Fitting a helical minibinder to the greasy strands of a Bacillus protein

A patch of valines and aromatic rings offers a binder plenty of carbon to cover, but few polar groups to fix its position. That is the chemical problem posed by this site on a bacterial Pleckstrin homology domain-containing protein from Bacillus.

Target sequence: MLTETVVREALDRFFDSTAHGNEGHADVERLVIEGTKIQFRVKIVHRHVVRVFGQRVTVYSLTTDVEGNVDVTNPDPDKLSYTIQIPGGSISVSLLDVIQVLAALA

The starting design is a helical minibinder of 72 residues: SKREFEELLELELRGLPPVPVPLSPKEERRLREYREALARVERDFAEAGMSPEQTAEARQIIFEAALRLANQ

Predicted complex (target, then binder):
Amino acid sequence: MLTETVVREALDRFFDSTAHGNEGHADVERLVIEGTKIQFRVKIVHRHVVRVFGQRVTVYSLTTDVEGNVDVTNPDPDKLSYTIQIPGGSISVSLLDVIQVLAALA
Amino acid sequence: SKREFEELLELELRGLPPVPVPLSPKEERRLREYREALARVERDFAEAGMSPEQTAEARQIIFEAALRLANQ
């Protein structure tokens, strides 16, 4: 059975690990659960950091909002990923693994 | 001197020729690191399609951090 605690922890861990390229973090801001259907909003912060005299200095940050509305037992793969360009590279994220775990628990 | 080192930081920010100034080994290392940080911003921001204004803001942040740290 999907509970707010289980789903929040799974999303937090997944998005936090994804935002942890080298510099970033994520927060689940909104979560609505109805059986196997999940509606969520996650704020992801990405930072570009350089070193100046040995100190880490943030020279750019980007906040990206990721919204999802998915039935974990019948997900749409095209709605489970995003790609964003930032200084120093690009970030691509797929939620499929997390959704598959949540579907097993449903 | 401290003033001369700070002037070199500003000249590099502006893309102007450096003034010949004797620098300590610490100052030489710091100037090299500062130049690398500015060059990294130019390269990475250009590759990401950032605006000239965003790039200038990032370079200014590096300069202000360098001034603050040099005065510690």
């Amino acid at each position: 059975m999907l509970t707010e605690t289980v789903v929040r922890e799974a999303l937090d861990r997944f998005f936090d690990s994804t935002a942890h390229g080298n510099e970033g973090h994520a927060d689940v801001e909104r979560l609505v659960i109805e059986g196997t259907k999940i509606q969520f909003r996650v704020k992801i912060v990405h930072r570009h950091v350089v070193r100046v005299f040995g100190q880490r200095v943030t020279v750019y940050s980007l906040t990206t909002d990721v919204e999802g509305n998915v039935d974990v037992t019948n997900p749409d793969p095209d709605k489970l990923s995003y790609t964003i360009q930032i200084p120093g590279g690009s970030i691509s994220v797929s939620l499929l693994d997390v959704i598959q775990v949540l579907a097993a628990l449903a | 001197s401290k003033r001369e080192f700070e002037e070199l930081l500003e000249l590099e920010l502006r893309g102007l020729p450096p003034v010949p100034v004797p620098l300590s080994p610490k100052e030489e290392r710091r100037l090299r690191e500062y130049r690398e940080a500015l060059a990294r911003v130019e390269r990475d921001f250009a590759e990401a399609g950032m605006s000239p204004e965003q790039t200038a803001e990032a370079r200014q942040i590096i300069f202000e951090a360098a001034l603050r740290l040099a005065n510690q």

On the target, the site is made of strand residues, including His48, Val50, Val52, Val57, Val59 and Tyr60, and loop residues such as Phe53 and Pro87. The binder meets it mainly with its second and third helices. Each trial makes a swap in the binder and compares the result with the reference, the best design so far. All structures and binding outcomes here are computed, and none has been checked by experiment.

What happens with Ala37Trp, in the second helix? Prediction: computed binding goes down sharply. The alanine rests against the target's Val50, and the tryptophan reaches Val52 as well, but the whole binder shifts. Its Val41 and Phe45 make new contacts, while its Arg30 leaves the target's Phe53 and its Asp44 loses both touch and hydrogen bond with the target's His48. The large ring probably cannot fit without displacing the helix.

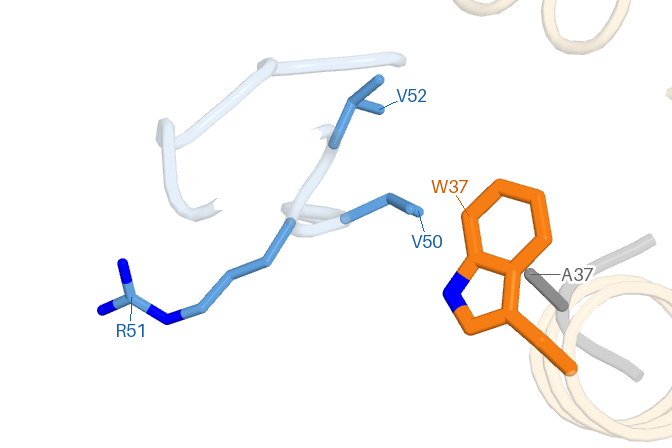
Ala37Trp near target Val50, Arg51 and Val52, with the old binder laid onto the new pose, the old side chain gray, the new one orange and the target's residues blue. In every panel, a dashed line is a polar contact in that particular model; the text counts only contacts that most of the models share.

How does Arg40Ile fare, a turn farther along? Prediction: binding is unchanged. The arginine hydrogen bonds to the backbone of the target's Val49 and lies against Val50, whereas isoleucine only grazes His48 and Val50. That hydrogen bond seems dispensable, perhaps because water can satisfy the same groups.

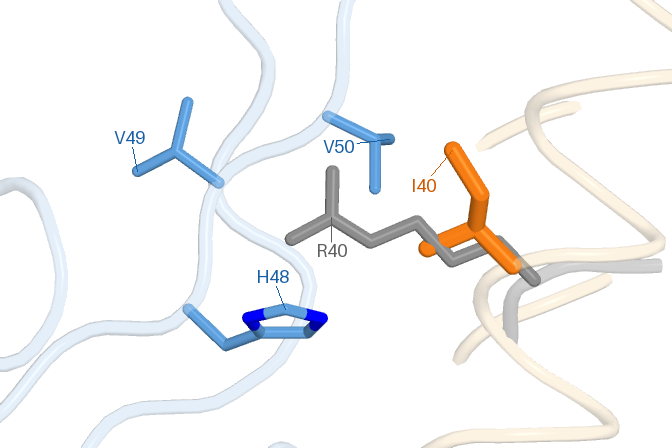
Arg40Ile beside target His48, Val49 and Val50.

What about Gln54Leu, early in the third helix? Prediction: the design comes out level with the reference. The glutamine just brushes the target's Tyr60, and leucine finds no lasting contact. A greasier side chain has little to offer if it covers nothing.

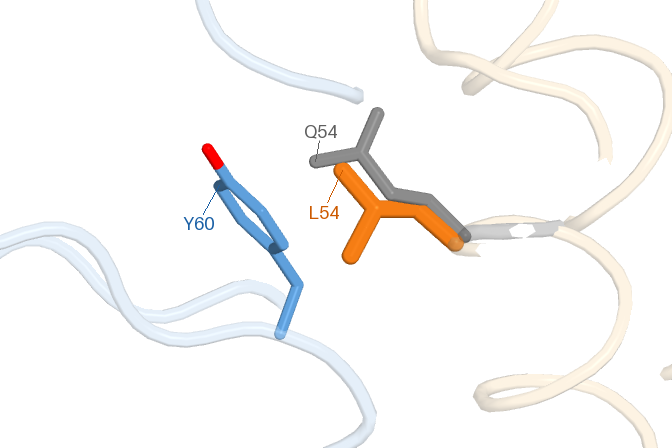
Gln54Leu with target Tyr60.

What does Ala58Tyr do on the same helix? Prediction: computed binding holds steady. Tyrosine keeps the alanine's contact with the target's Val59 and adds Tyr60. Meanwhile the binder's Asp44, Phe45 and Ile61 lose hold of the target's Gly88, Pro87 and Val59, respectively, so the gain and losses may cancel.

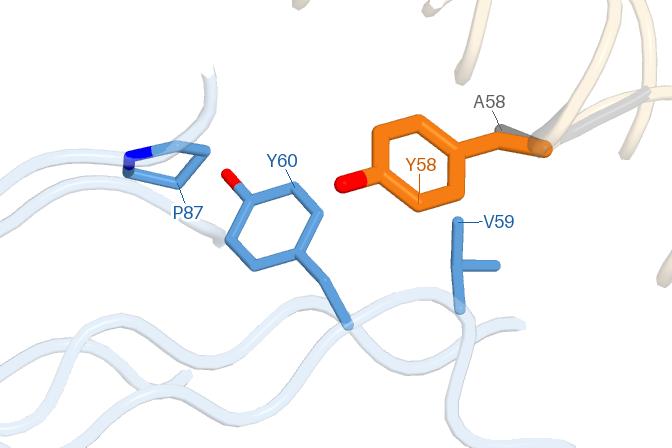
Ala58Tyr among target Val59, Tyr60 and Pro87, with the old binder laid onto the new pose.

How does Phe5Trp play out in the first helix? Prediction: it is expected neither to help nor to hurt. Either ring sits against the target's Phe53. The binder's Ala70 now meets Phe53 too, while its Leu69 slips off the target's Val52. The smaller aromatic appears to be enough.

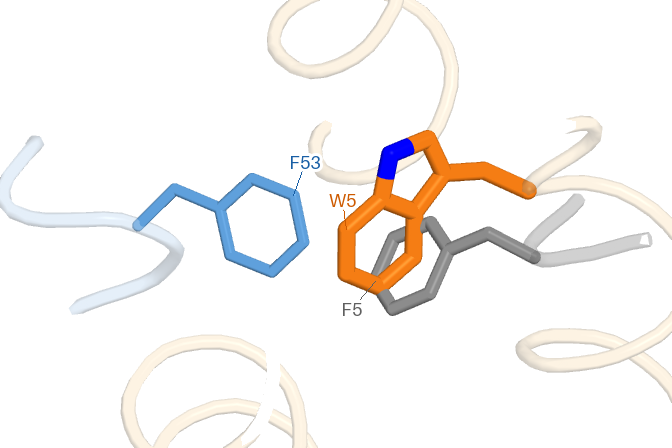
Phe5Trp next to target Phe53.

And Ala70Tyr, near the end of the third helix? Prediction: binding stays about the same. Alanine and tyrosine both only skim the target's Phe53, so the extra ring makes no real use of its aromatic neighbour.

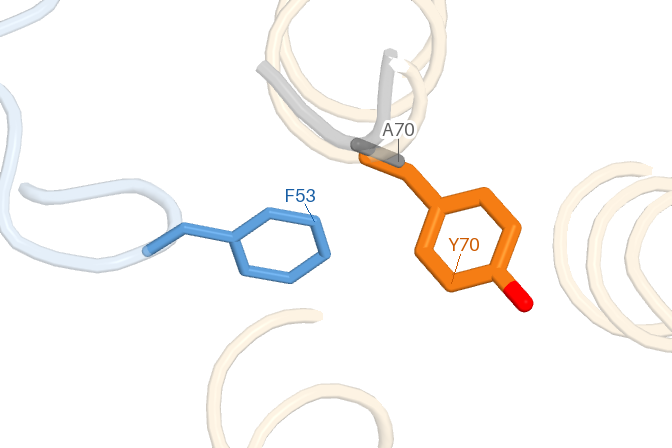
Ala70Tyr with target Phe53.

What follows from Phe45Gln, in the second helix? Prediction: the design binds worse. The phenylalanine nestles against the target's Val59, Tyr60 and Pro87, while glutamine has no stable partner. The binder's Asp44 also loses its packing with the target's His48, and its Met50 parts from the target's Pro87. A flexible polar chain is probably a poor filler for this hydrophobic corner.

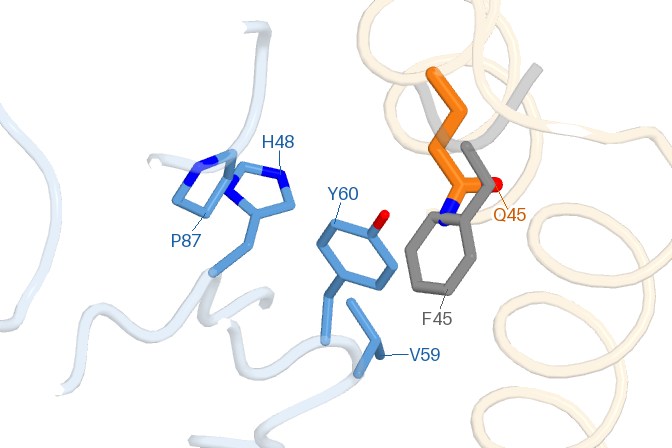
Phe45Gln with target His48, Val59, Tyr60 and Pro87.

What of Phe45His at the same position? Prediction: binding is essentially unchanged. Histidine retains only a faint touch on the target's Val59, and the binder's Asp44 leaves the target's Gly88. The contacts do not explain why this is tolerated when glutamine is not. One possibility is that a flat, rigid ring preserves the local shape even with little direct contact.

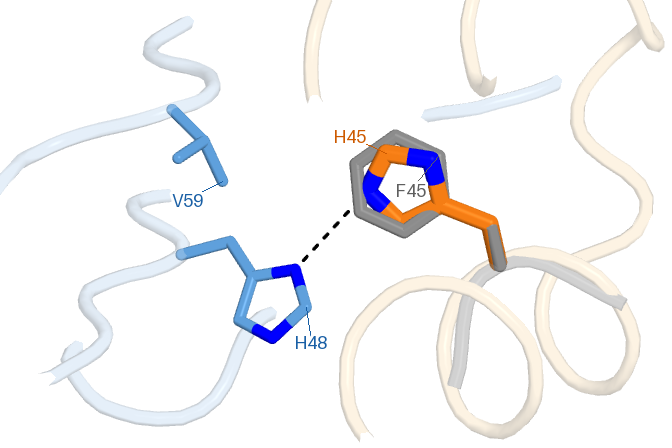
Phe45His near target His48 and Val59, with the old binder laid onto the new pose.

What is the effect of Ala66Pro, within the third helix? Prediction: binding is greatly reduced. The alanine lies against the target's Phe53, but with proline the binder has no reliably modelled placement, so there are no new contacts to read. Proline lacks the backbone NH that a helix needs, and it likely distorts the stretch that carries the binder's Ala65 and Leu69.

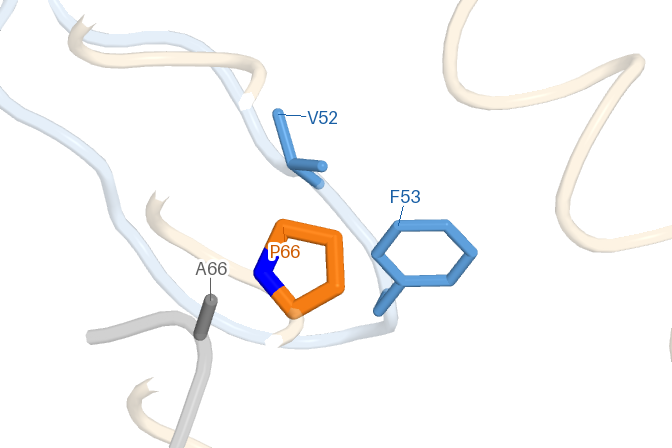
Ala66Pro with target Val52 and Phe53.

Where does Arg14Glu, in the first helix, leave the design? Prediction: it comes out ahead, and becomes the new reference. Neither side chain keeps any contact with the target. Elsewhere, the binder's Phe45 gains the target's His48 and gives up Pro87, and its Asp44 loses the target's Gly88. These changes do not readily account for the gain. Reversing the charge may act indirectly, through the binder's own fold or its overall electrostatics.

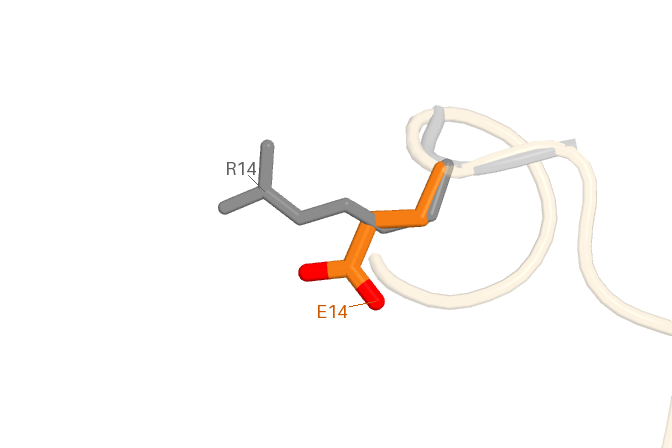
Arg14Glu, with the old binder laid onto the new pose and no target residue close enough to be drawn.

With Glu14 in place, what does Met50Gln do in the loop between the second and third helices? Prediction: computed binding barely moves. Methionine leans on the target's Tyr60 and Pro87. Glutamine stays against Tyr60 and hydrogen bonds to it, but lets go of Pro87, apparently an even exchange of nonpolar for polar contact.

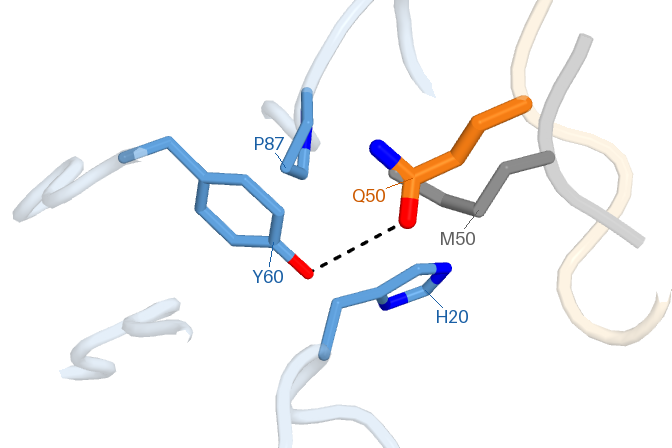
Met50Gln with target His20, Tyr60 and Pro87.

How about Val41Leu, in the second helix? Prediction: binding is improved, and this design, carrying Glu14 and Leu41, takes over as the reference. Valine only brushes the target's Val50, while leucine lightly reaches His48, Val50 and Val59. The binder's Ile62 loses the target's Val59. Such light contacts are thin evidence, but the longer side chain may fill a gap over the strands, and leucine generally suits a helix better than valine does.

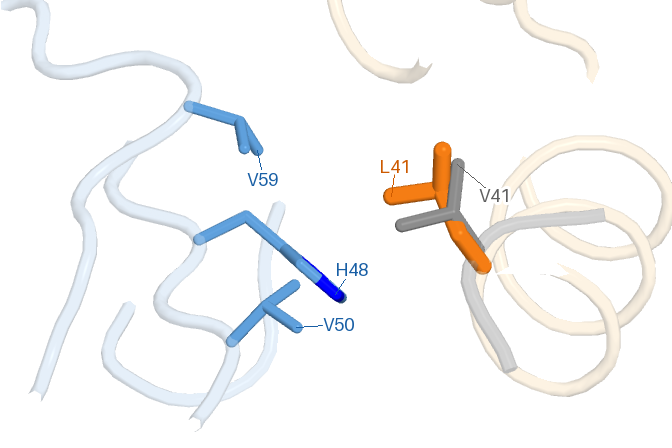
Val41Leu facing target His48, Val50 and Val59.

What comes of Glu33Val, earlier in that helix? Prediction: the design falls behind the reference. Glutamate hardly reaches the target's Phe53, whereas valine settles against it, as the binder's Tyr34 now does too. The added contacts do not explain the loss. Valine's branching close to the backbone may weaken the helix, or the glutamate's charge may be useful among the binder's nearby arginines.

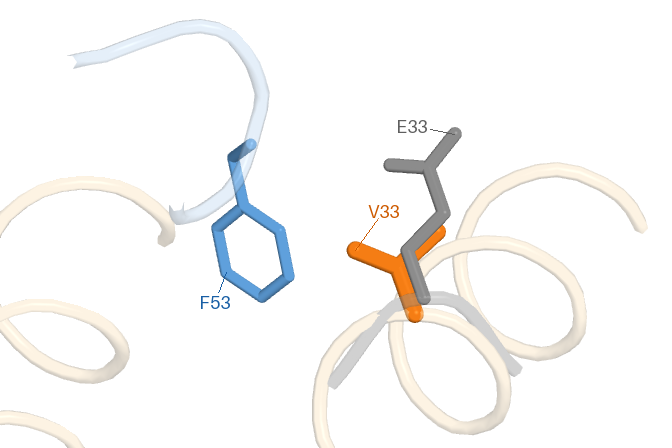
Glu33Val beside target Phe53.

What happens with Arg30Phe, a turn before it? Prediction: the design is expected to bind far worse. Both side chains lie against the target's Phe53. The binder's Glu33 gains contact with Phe53 and a hydrogen bond to its backbone, and its Asp44 gains a hydrogen bond to the target's His48. However, the binder's Ala66 and Leu69 both lose Phe53. The new ring may draw that residue away from the third helix, at a cost the hydrogen bonds do not repay.

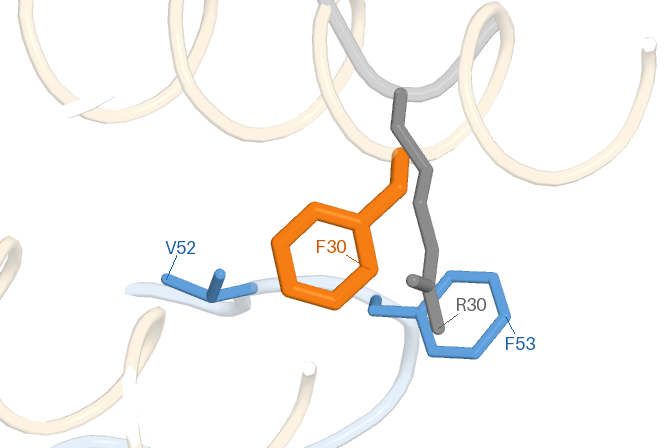
Arg30Phe with target Val52 and Phe53.

How does Tyr34His compare, also in the second helix? Prediction: there is no real change in binding. Each ring sits at the fringe of the target's Phe53, and the binder's Ile62 regains the target's Val59. A smaller, more polar ring seems acceptable at this margin.

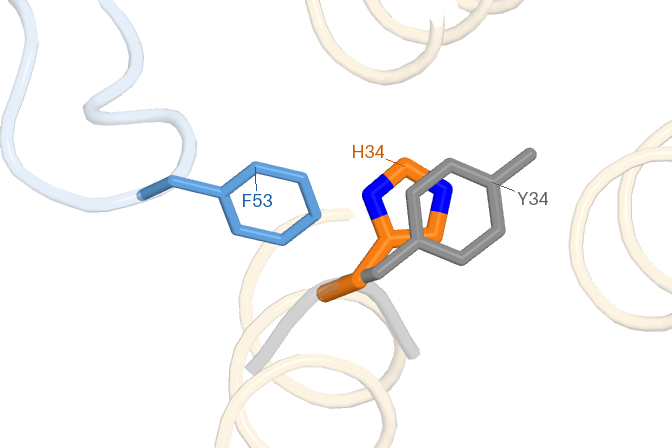
Tyr34His near target Phe53.

What does Ala65Trp bring to the third helix? Prediction: it ties with the reference. Tryptophan keeps the alanine's contact with the target's Val57 and extends to Gln55, while the binder's Tyr34 closes on the target's Phe53. There seems to be room for bulk here, though no evident reward for it.

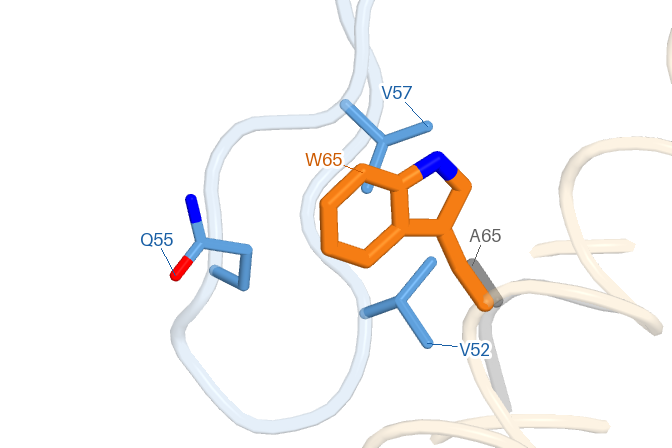
Ala65Trp with target Val52, Gln55 and Val57.

And Ile61Val, a turn earlier? Prediction: computed binding stays where it was. Both branched side chains rest on the target's Val59, which suggests that isoleucine's extra carbon contributes little.

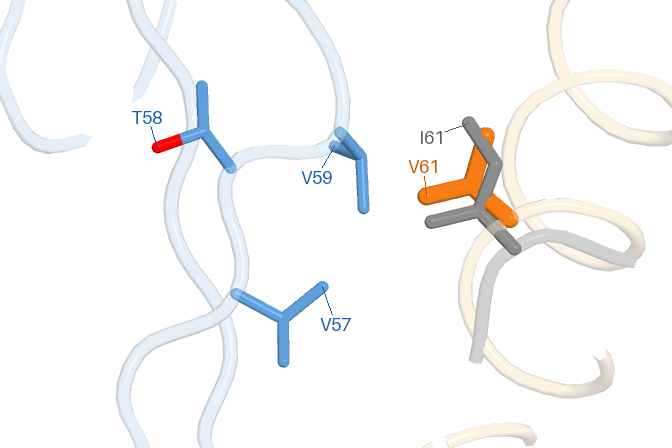
Ile61Val beside target Val57, Thr58 and Val59.

The best design overall is Arg14Glu + Val41Leu. It is predicted to bind far better than the start, with a confidently modelled interface.

Final sequence: SKREFEELLELELEGLPPVPVPLSPKEERRLREYREALARLERDFAEAGMSPEQTAEARQIIFEAALRLANQ

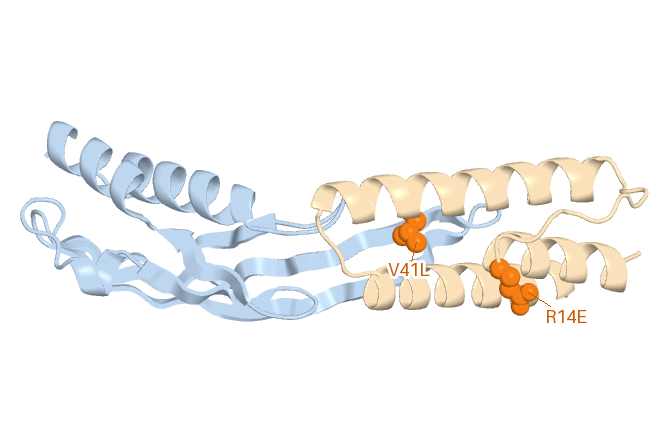
The whole final complex, with the target pale blue, the binder pale orange and the side chains that differ from the start as orange spheres.

The predictions favor a binder that covers this target with closely fitted, mostly nonpolar side chains. At one end, the target's Phe53 is surrounded by the binder's Phe5, Arg30, Ala66 and Leu69, and Leu69 also reaches the target's Val52 and Gln55. An aromatic serves at binder position 5, with arginine at 30 and alanine at 66. Along the strands, the binder's Ala58 and Ile61 cover the target's Val59, Ile62 covers Val50, and Ala65 covers Val57. Modest hydrophobic side chains suffice there, although positions 58 and 65 accept large rings.

At the other end, the binder's Phe45 meets the target's His48, Val59 and Tyr60, and a ring is preferred to glutamine at that position. The binder's Asp44 lies against the target's His48, its Met50 lies against Tyr60, and its Gln54 hydrogen bonds to the backbone of Pro87. The predictions also favor leucine at binder position 41 and, away from the interface, glutamate at 14.

They argue against tryptophan at binder position 37, phenylalanine at 30, valine at 33 and proline at 66. Added bulk or an extra hydrogen bond is no guarantee of better predicted binding, particularly when the existing contacts around the target's Phe53 are lost.